The target was a type II toxin-antitoxin system PemK/MazF family toxin from Acidithiobacillus.

Target sequence: MDTQISAGDIVKVPFPTDDGRTLPHYGVVVLVESTFGGEVVTVTYGSSKKVSISGHLAHEMVLWEKEDLEAAGLSQPTRFDFKVTARFRPEECAQIGGLRLDDPVTMGKLRRALGAVHGF

Starting minibinder sequence: MFDASLDEDDPDLQELAAAALGQVPGGHPVRLRLSSGRTADFSLSAEDFRKFLYAVQMVQFRQNARRRARRAASGSAARRRR

In silico complex, binder last:
């Protein structure tokens, strides 16, 4: 069974909320682990609220430009918080697009956000 | 336990191996599986584990970029056969 979910994909997932329920949210896949029980996918929280191209936090990534949104399968500017993650099975992830991983600007944003998460 | 897989020829392997130099008793358990079937187990300090995890994540983004490029090339070849 070969999964298509990979790091850098944009997925829709049933993200846990503060009240113990789940709500669908977009997220960036940031880690895929192979276990004996199958694959586990780590996904960031994404939101179209409070999106600022210049005011977002160091551990956040904002997609704003038309080309980035089209590749990601998104219709609005979106903020991904790399400190807020949850783990999913691949079958819980509906892939809608991906980050432009051939773009050095996008890779730079990933490097900065993950560096901030890990305390670099 | 964190479990990661890499090709033995992947240039990112040296970065991951360097992160594993700071092994400590009772640290974060990590398993690195190579495409040859070889495995290596480490026990990393919290700081070295964060560096290792970061390296793994960056490797996975680059691997996905390579996979997408390979799929695009195959799709173009298939379309040309029509």
């Amino acid at each position: 069974m070969d999964t298509q979910i990979s790091a850098g994909d944009i997925v829709k997932v049933p993200f846990p909320t503060d009240d113990g329920r789940t709500l669908p949210h977009y997220g960036v896949v940031v880690l895929v682990e192979s276990t004996f029980g199958g694959e586990v996918v780590t996904v960031t929280y994404g939101s179209s609220k409070k999106v600022s191209i210049s005011g977002h936090l160091a551990h956040e990534m904002v997609l704003w430009e038309k080309e980035d949104l089209e590749a990601a399968g998104l219709s609005q500017p979106t903020r991904f918080d790399f400190k807020v993650t949850a783990r999913f099975r691949p079958e819980e992830c509906a892939q809608i697009g991906g980050l432009r991983l051939d773009d050095p600007v996008t890779m730079g944003k990933l490097r900065r956000a993950l560096g901030a998460v890990h305390g670099f | 336990m964190f479990d990661a897989s890499l090709d033995e020829d992947d240039p990112d392997l040296q970065e991951l191996a360097a992160a594993a130099l700071g092994q400590v008793p009772g640290g974060h358990p990590v398993r690195l599986r190579l495409s040859s079937g070889r495995t290596a187990d480490f026990s990393l300090s919290a700081e070295d584990f964060r560096k290792f995890l970061y390296a793994v994540q960056m490797v996975q983004f680059r691997q996905n970029a390579r996979r997408r490029a390979r799929r695009a090339a195959s799709g173009s070849a298939a379309r040309r056969r029509r």

All structures and outcomes described here were predicted by a model, and none was measured experimentally.

The first trial introduced R71→L in the binder's second helix, where the arginine had no persistent contact with the target. The edit was predicted to be neutral, and the starting design remained the parent sequence. Leucine also formed no lasting contact. A hydrogen bond from binder R67 to target S6 disappeared, apparently at little cost.

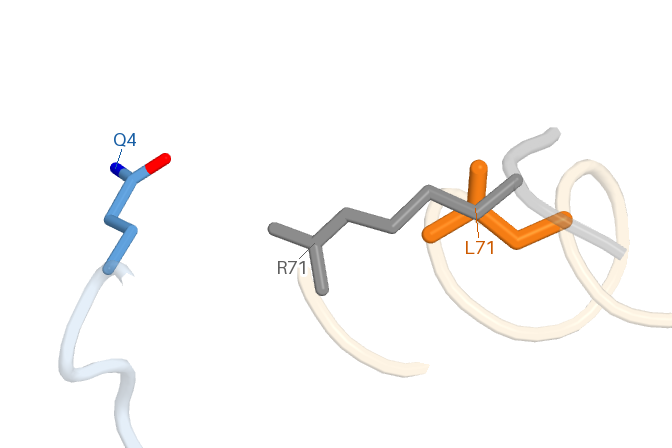
R71→L near target Q4, with the old side chain in gray, the new one in orange and target residues in blue. These views use one predicted model apiece and draw its polar contacts as dashes; only those that persist from model to model count as bonds in the text.

Trial 2 tested L53→R in the same helix, replacing a leucine that lay against target L31 and H118. Predicted binding was essentially unchanged, and the edit was not retained. Arginine kept the H118 contact but lost L31, suggesting that the nonpolar contact between the two leucines was dispensable.

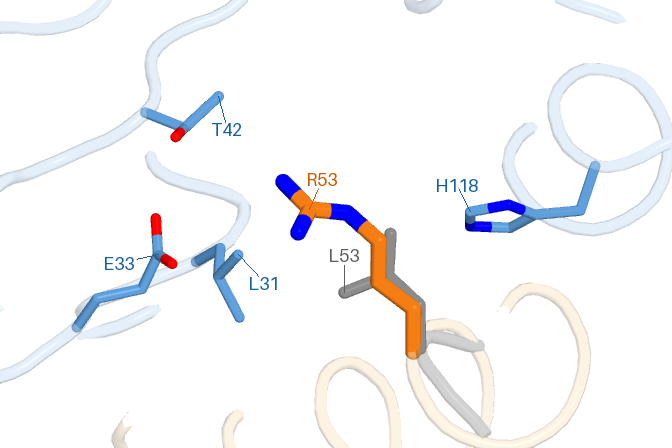
L53→R with target L31, E33, T42 and H118.

In trial 3, K51→A shortened a binder side chain that rested on target F120. The calculation favored neither version, so the lysine stayed. Alanine still reached F120, which implied that this contact needed neither a long side chain nor a positive charge.

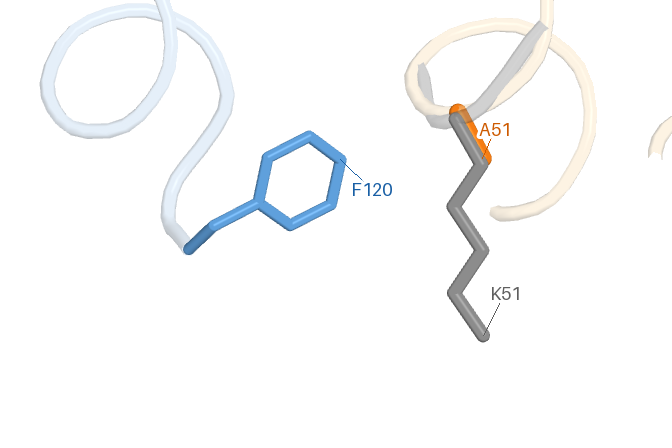
K51→A beside target F120.

Trial 4 returned to the binder leucine adjoining target L31 and H118, this time with L53→V. The variant ranked level with the parent sequence and was set aside. Like arginine, valine touched only H118. Elsewhere, binder D3 settled against target S34 and formed a backbone-to-backbone hydrogen bond with it, while binder S5 also hydrogen-bonded to S34. These additions brought no net predicted gain.

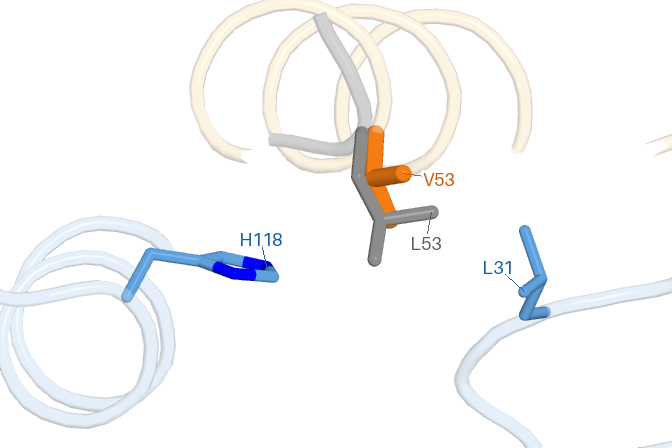
L53→V with target L31 and H118.

The edit in trial 5, F2→Y, added a hydroxyl to a ring in the binder's first strand that contacted target L31 and E33. The modelled interface neither improved nor deteriorated, and phenylalanine was kept. Tyrosine met the same residues, so the hydroxyl seemed to be accommodated without contributing anything.

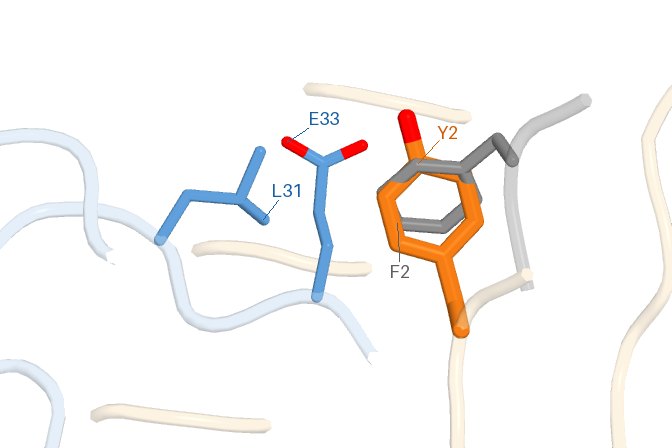
F2→Y with target L31 and E33, the old binder superposed on the new pose.

Trial 6 made Q57→F in the second helix. This binder glutamine hydrogen-bonded to the backbone of target V30 and to H118, while lying against L31 and L114. Predicted binding was much weaker, and the edit was discarded. Phenylalanine contacted L31, L114 and H118, but its ring could supply neither hydrogen bond. Binder F2 also lost target E33, and binder L53 lost target L31. The likely explanation was that a compact amide satisfied polar groups within otherwise nonpolar surroundings, whereas the bulkier ring left them unpartnered and disturbed nearby packing.

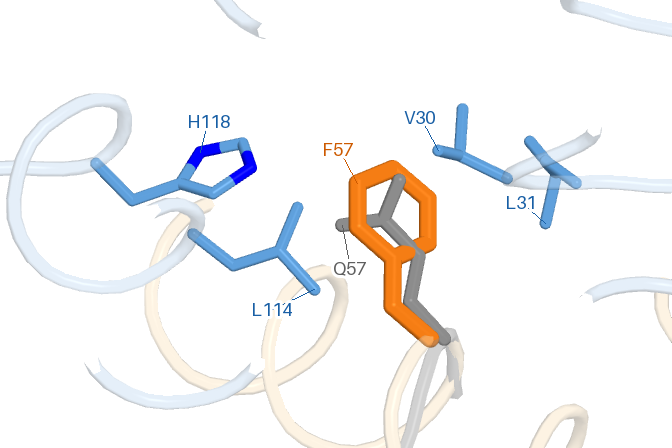
Q57→F among target V30, L31, L114 and H118.

In trial 7, R71→T again replaced the binder arginine that lacked a stable partner on the target. The ranking hardly moved, and the parent sequence stood. Threonine stayed out of contact, as leucine had, consistent with a position outside the working interface.

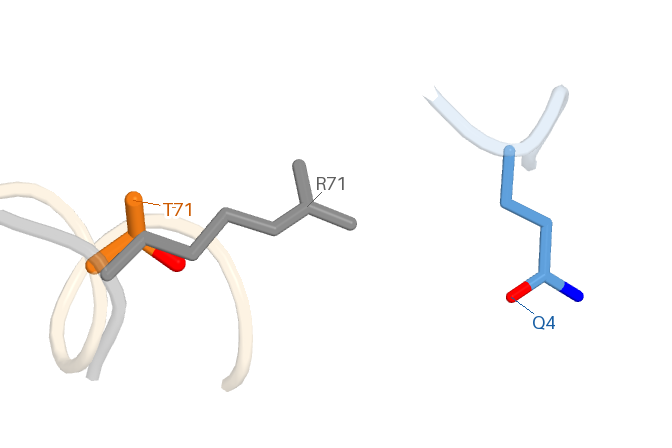
R71→T near target Q4.

Trial 8 examined F2→R, exchanging the binder ring next to target L31 and E33 for a charged side chain. This was predicted to be neutral and was not carried forward. Arginine formed no sustained contact, not even a salt bridge with E33. Together with the tyrosine result, this suggested that the aromatic contact contributed little.

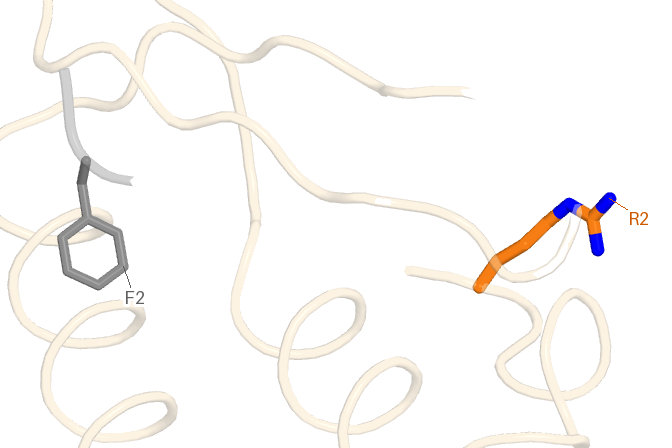
F2→R, with the old binder superposed on the new pose and no target residue close enough to be drawn.

With R67→H, trial 9 altered a residue in the binder's second helix that hydrogen-bonded to target S6. The calculation showed no clear preference, leaving arginine in place. The shorter histidine did not maintain contact with the target, so the bond to S6 appeared expendable, as it had in the first trial.

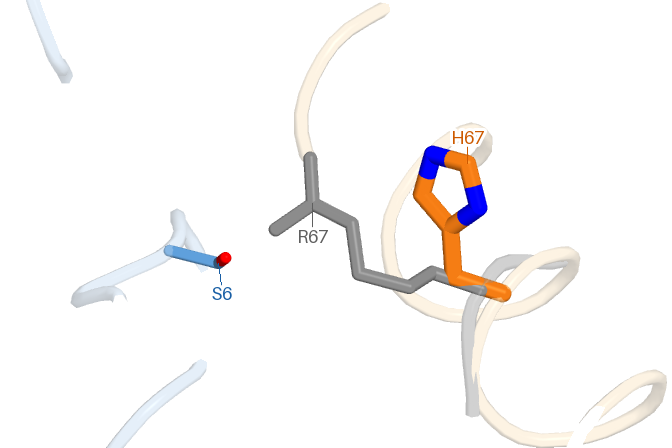
R67→H near target S6.

Trial 10 replaced the same hydrogen-bonding partner of target S6 with a nonpolar residue, R67→I. Again the variant ranked alongside the parent sequence and was not adopted. Isoleucine did not engage the target. A hydrogen bond at an interface margin competes with water, which may explain why both replacements were tolerated.

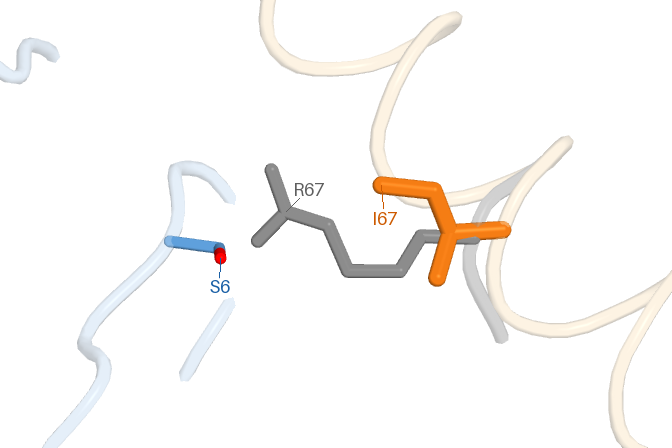
R67→I near target S6.

Trial 11 introduced R50→Y in the second helix, where the binder arginine leaned on target H118 and hydrogen-bonded to its backbone. Predicted binding held steady, and the edit was dropped. Tyrosine only grazed H118 and F120, while binder M1 gained a backbone-to-backbone hydrogen bond with target S34. Either the arginine's interactions were minor or the new bond offset their loss.

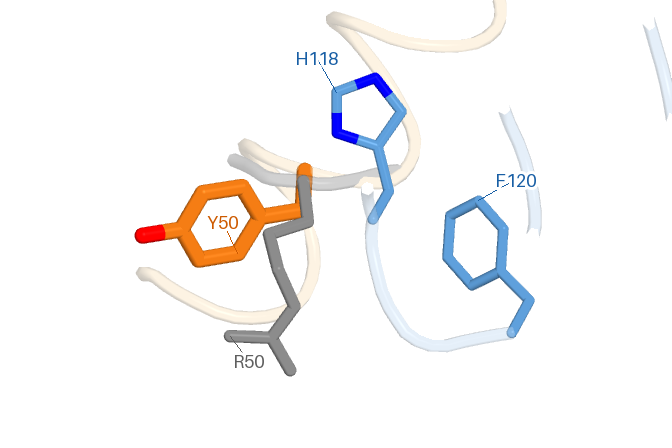
R50→Y with target H118 and F120.

In trial 12, D3→L changed an aspartate in the binder's first strand that only brushed target S34. The modelled interface was about as good as before, so the parent sequence was unchanged. Leucine made glancing contact with S34 and T35, polar residues that probably offered it little hydrophobic surface.

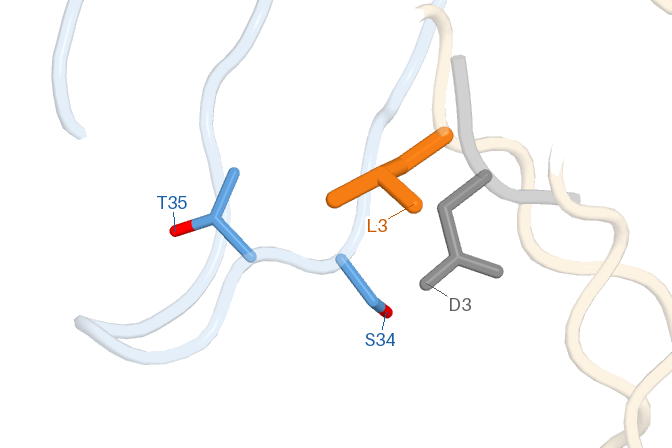
D3→L near target S34 and T35.

Trial 13 tried D3→T at the same binder position, on the fringe of target S34. The edit was predicted to be beneficial and entered the parent sequence. Threonine had no persistent target contact, so the contacts did not explain the gain. Removing the negative charge seemed insufficient, since leucine had also done that. Threonine's β-branched side chain generally suits strands and may have stabilized the local backbone.

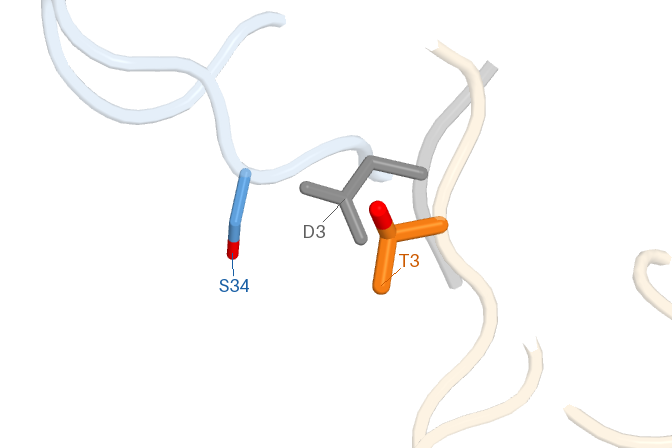
D3→T near target S34.

On this new background, trial 14 tested N64→Q in the second helix. The binder asparagine contacted target S6 and L101 and hydrogen-bonded to D9 and the backbone of A7. The edit was neither favored nor disfavored, and it was not kept. Glutamine, longer by a methylene group, preserved the S6 and L101 contacts but lost the hydrogen bonds. These bonds therefore seemed less important than their appearance suggested.

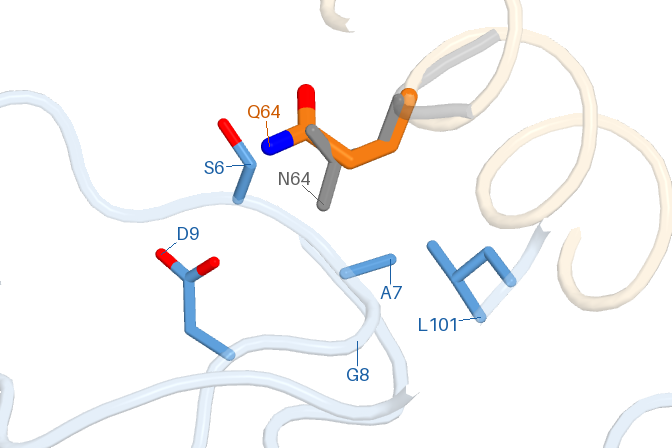
N64→Q among target S6, A7, G8, D9 and L101.

Trial 15 made Q23→A in a binder loop, at a residue with no regular contact with the target. The variant ranked higher, and the parent sequence now carried D3→T/Q23→A. Alanine was likewise out of contact. Any benefit was presumably indirect, perhaps through the conformation of the loop.

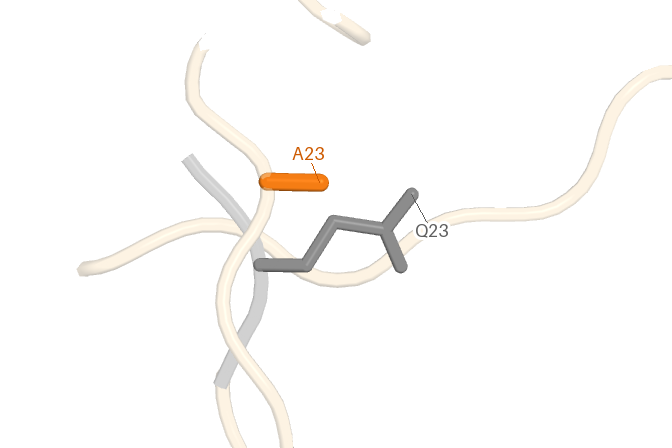
Q23→A, with no target residue close enough to be drawn.

Trial 16 repeated N64→Q on the updated parent sequence, where binder N64 still touched target S6 and L101 and hydrogen-bonded to A7 and D9. Once more the predicted effect was neutral, and asparagine was retained. Glutamine again kept only the S6 and L101 contacts, reinforcing the inference that the hydrogen bonds were not essential.

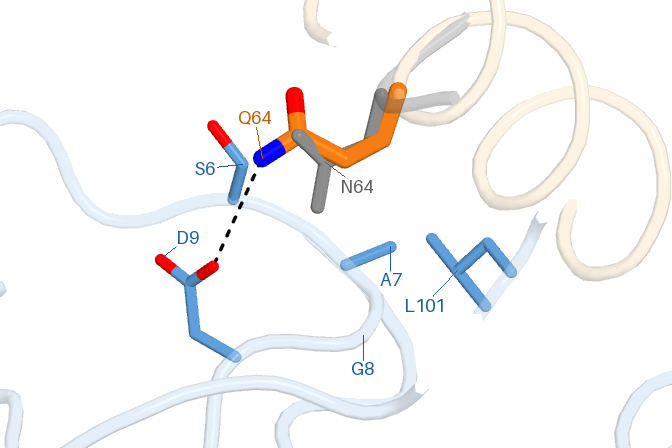
N64→Q with target S6, A7, G8, D9 and L101.

In trial 17, L32→I exchanged a leucine in the binder's second strand, which had no lasting target contact, for its isomer. The calculation strongly disfavored the edit, and it was rejected. Isoleucine did not engage the target either, and binder S5 even gained a hydrogen bond to target S34, so the contacts did not account for the decline. Moving the side-chain branch closer to the backbone may have disrupted the binder's internal packing.

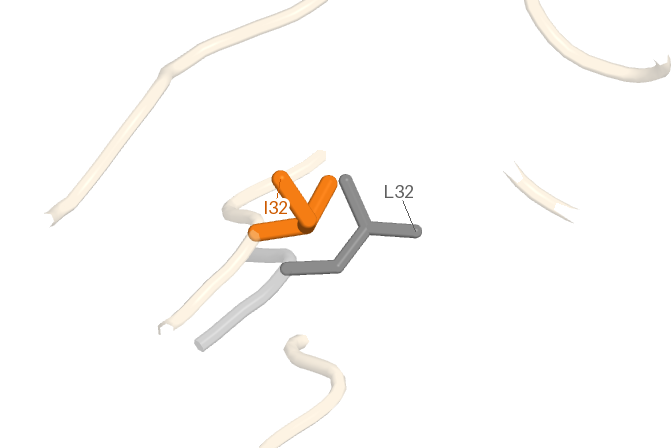
L32→I, with no target residue close enough to be drawn.

The best design overall carried D3→T/Q23→A. It ranked far higher than the starting design, and its interface was predicted with confidence. The contacts were nearly the same as at the start, although binder F61 now also reached target M107, and binder R68 no longer hydrogen-bonded to the backbone of target G8.

Final sequence: MFTASLDEDDPDLQELAAAALGAVPGGHPVRLRLSSGRTADFSLSAEDFRKFLYAVQMVQFRQNARRRARRAASGSAARRRR

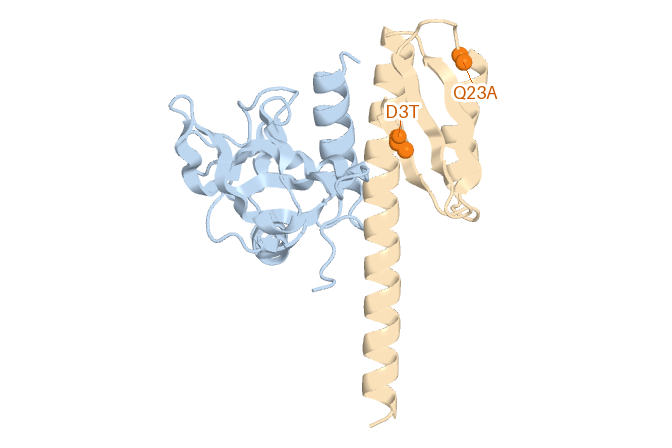
The final complex, with the target in pale blue, the binder in pale orange and the side chains that differ from the start as orange spheres.

Taken together, the predictions favored a binder that presented its second helix to the target. The clearest preference was at binder position 57, for a glutamine able to hydrogen-bond to the target's V30 backbone and H118 rather than a bulky nonpolar ring. Around it, binder Y54 covered target L114, G115, H118 and F120, while binder F61 occupied a largely hydrophobic patch including target V30, L101, M107, L110 and L114. Binder M58 and A65 lay against target R111 and L101, respectively. Binder Q60 hydrogen-bonded to the target's V32 backbone, and binder R68 formed a salt bridge with target D9. These six positions were never edited, so their apparent need for aromatic (54, 61), nonpolar (58, 65), amide (60) and basic (68) side chains rested on the modelled structure alone.

Binder positions 2, 50, 51, 53, 64, 67 and 71 tolerated every replacement tried, and none of those replacements brought a predicted gain. Outside the main contacts, the calculation favored threonine at binder position 3, alanine at 23 and leucine at 32. It weighed most heavily against placing phenylalanine at the hydrogen-bonding position 57 and against introducing the β-branched isoleucine at position 32.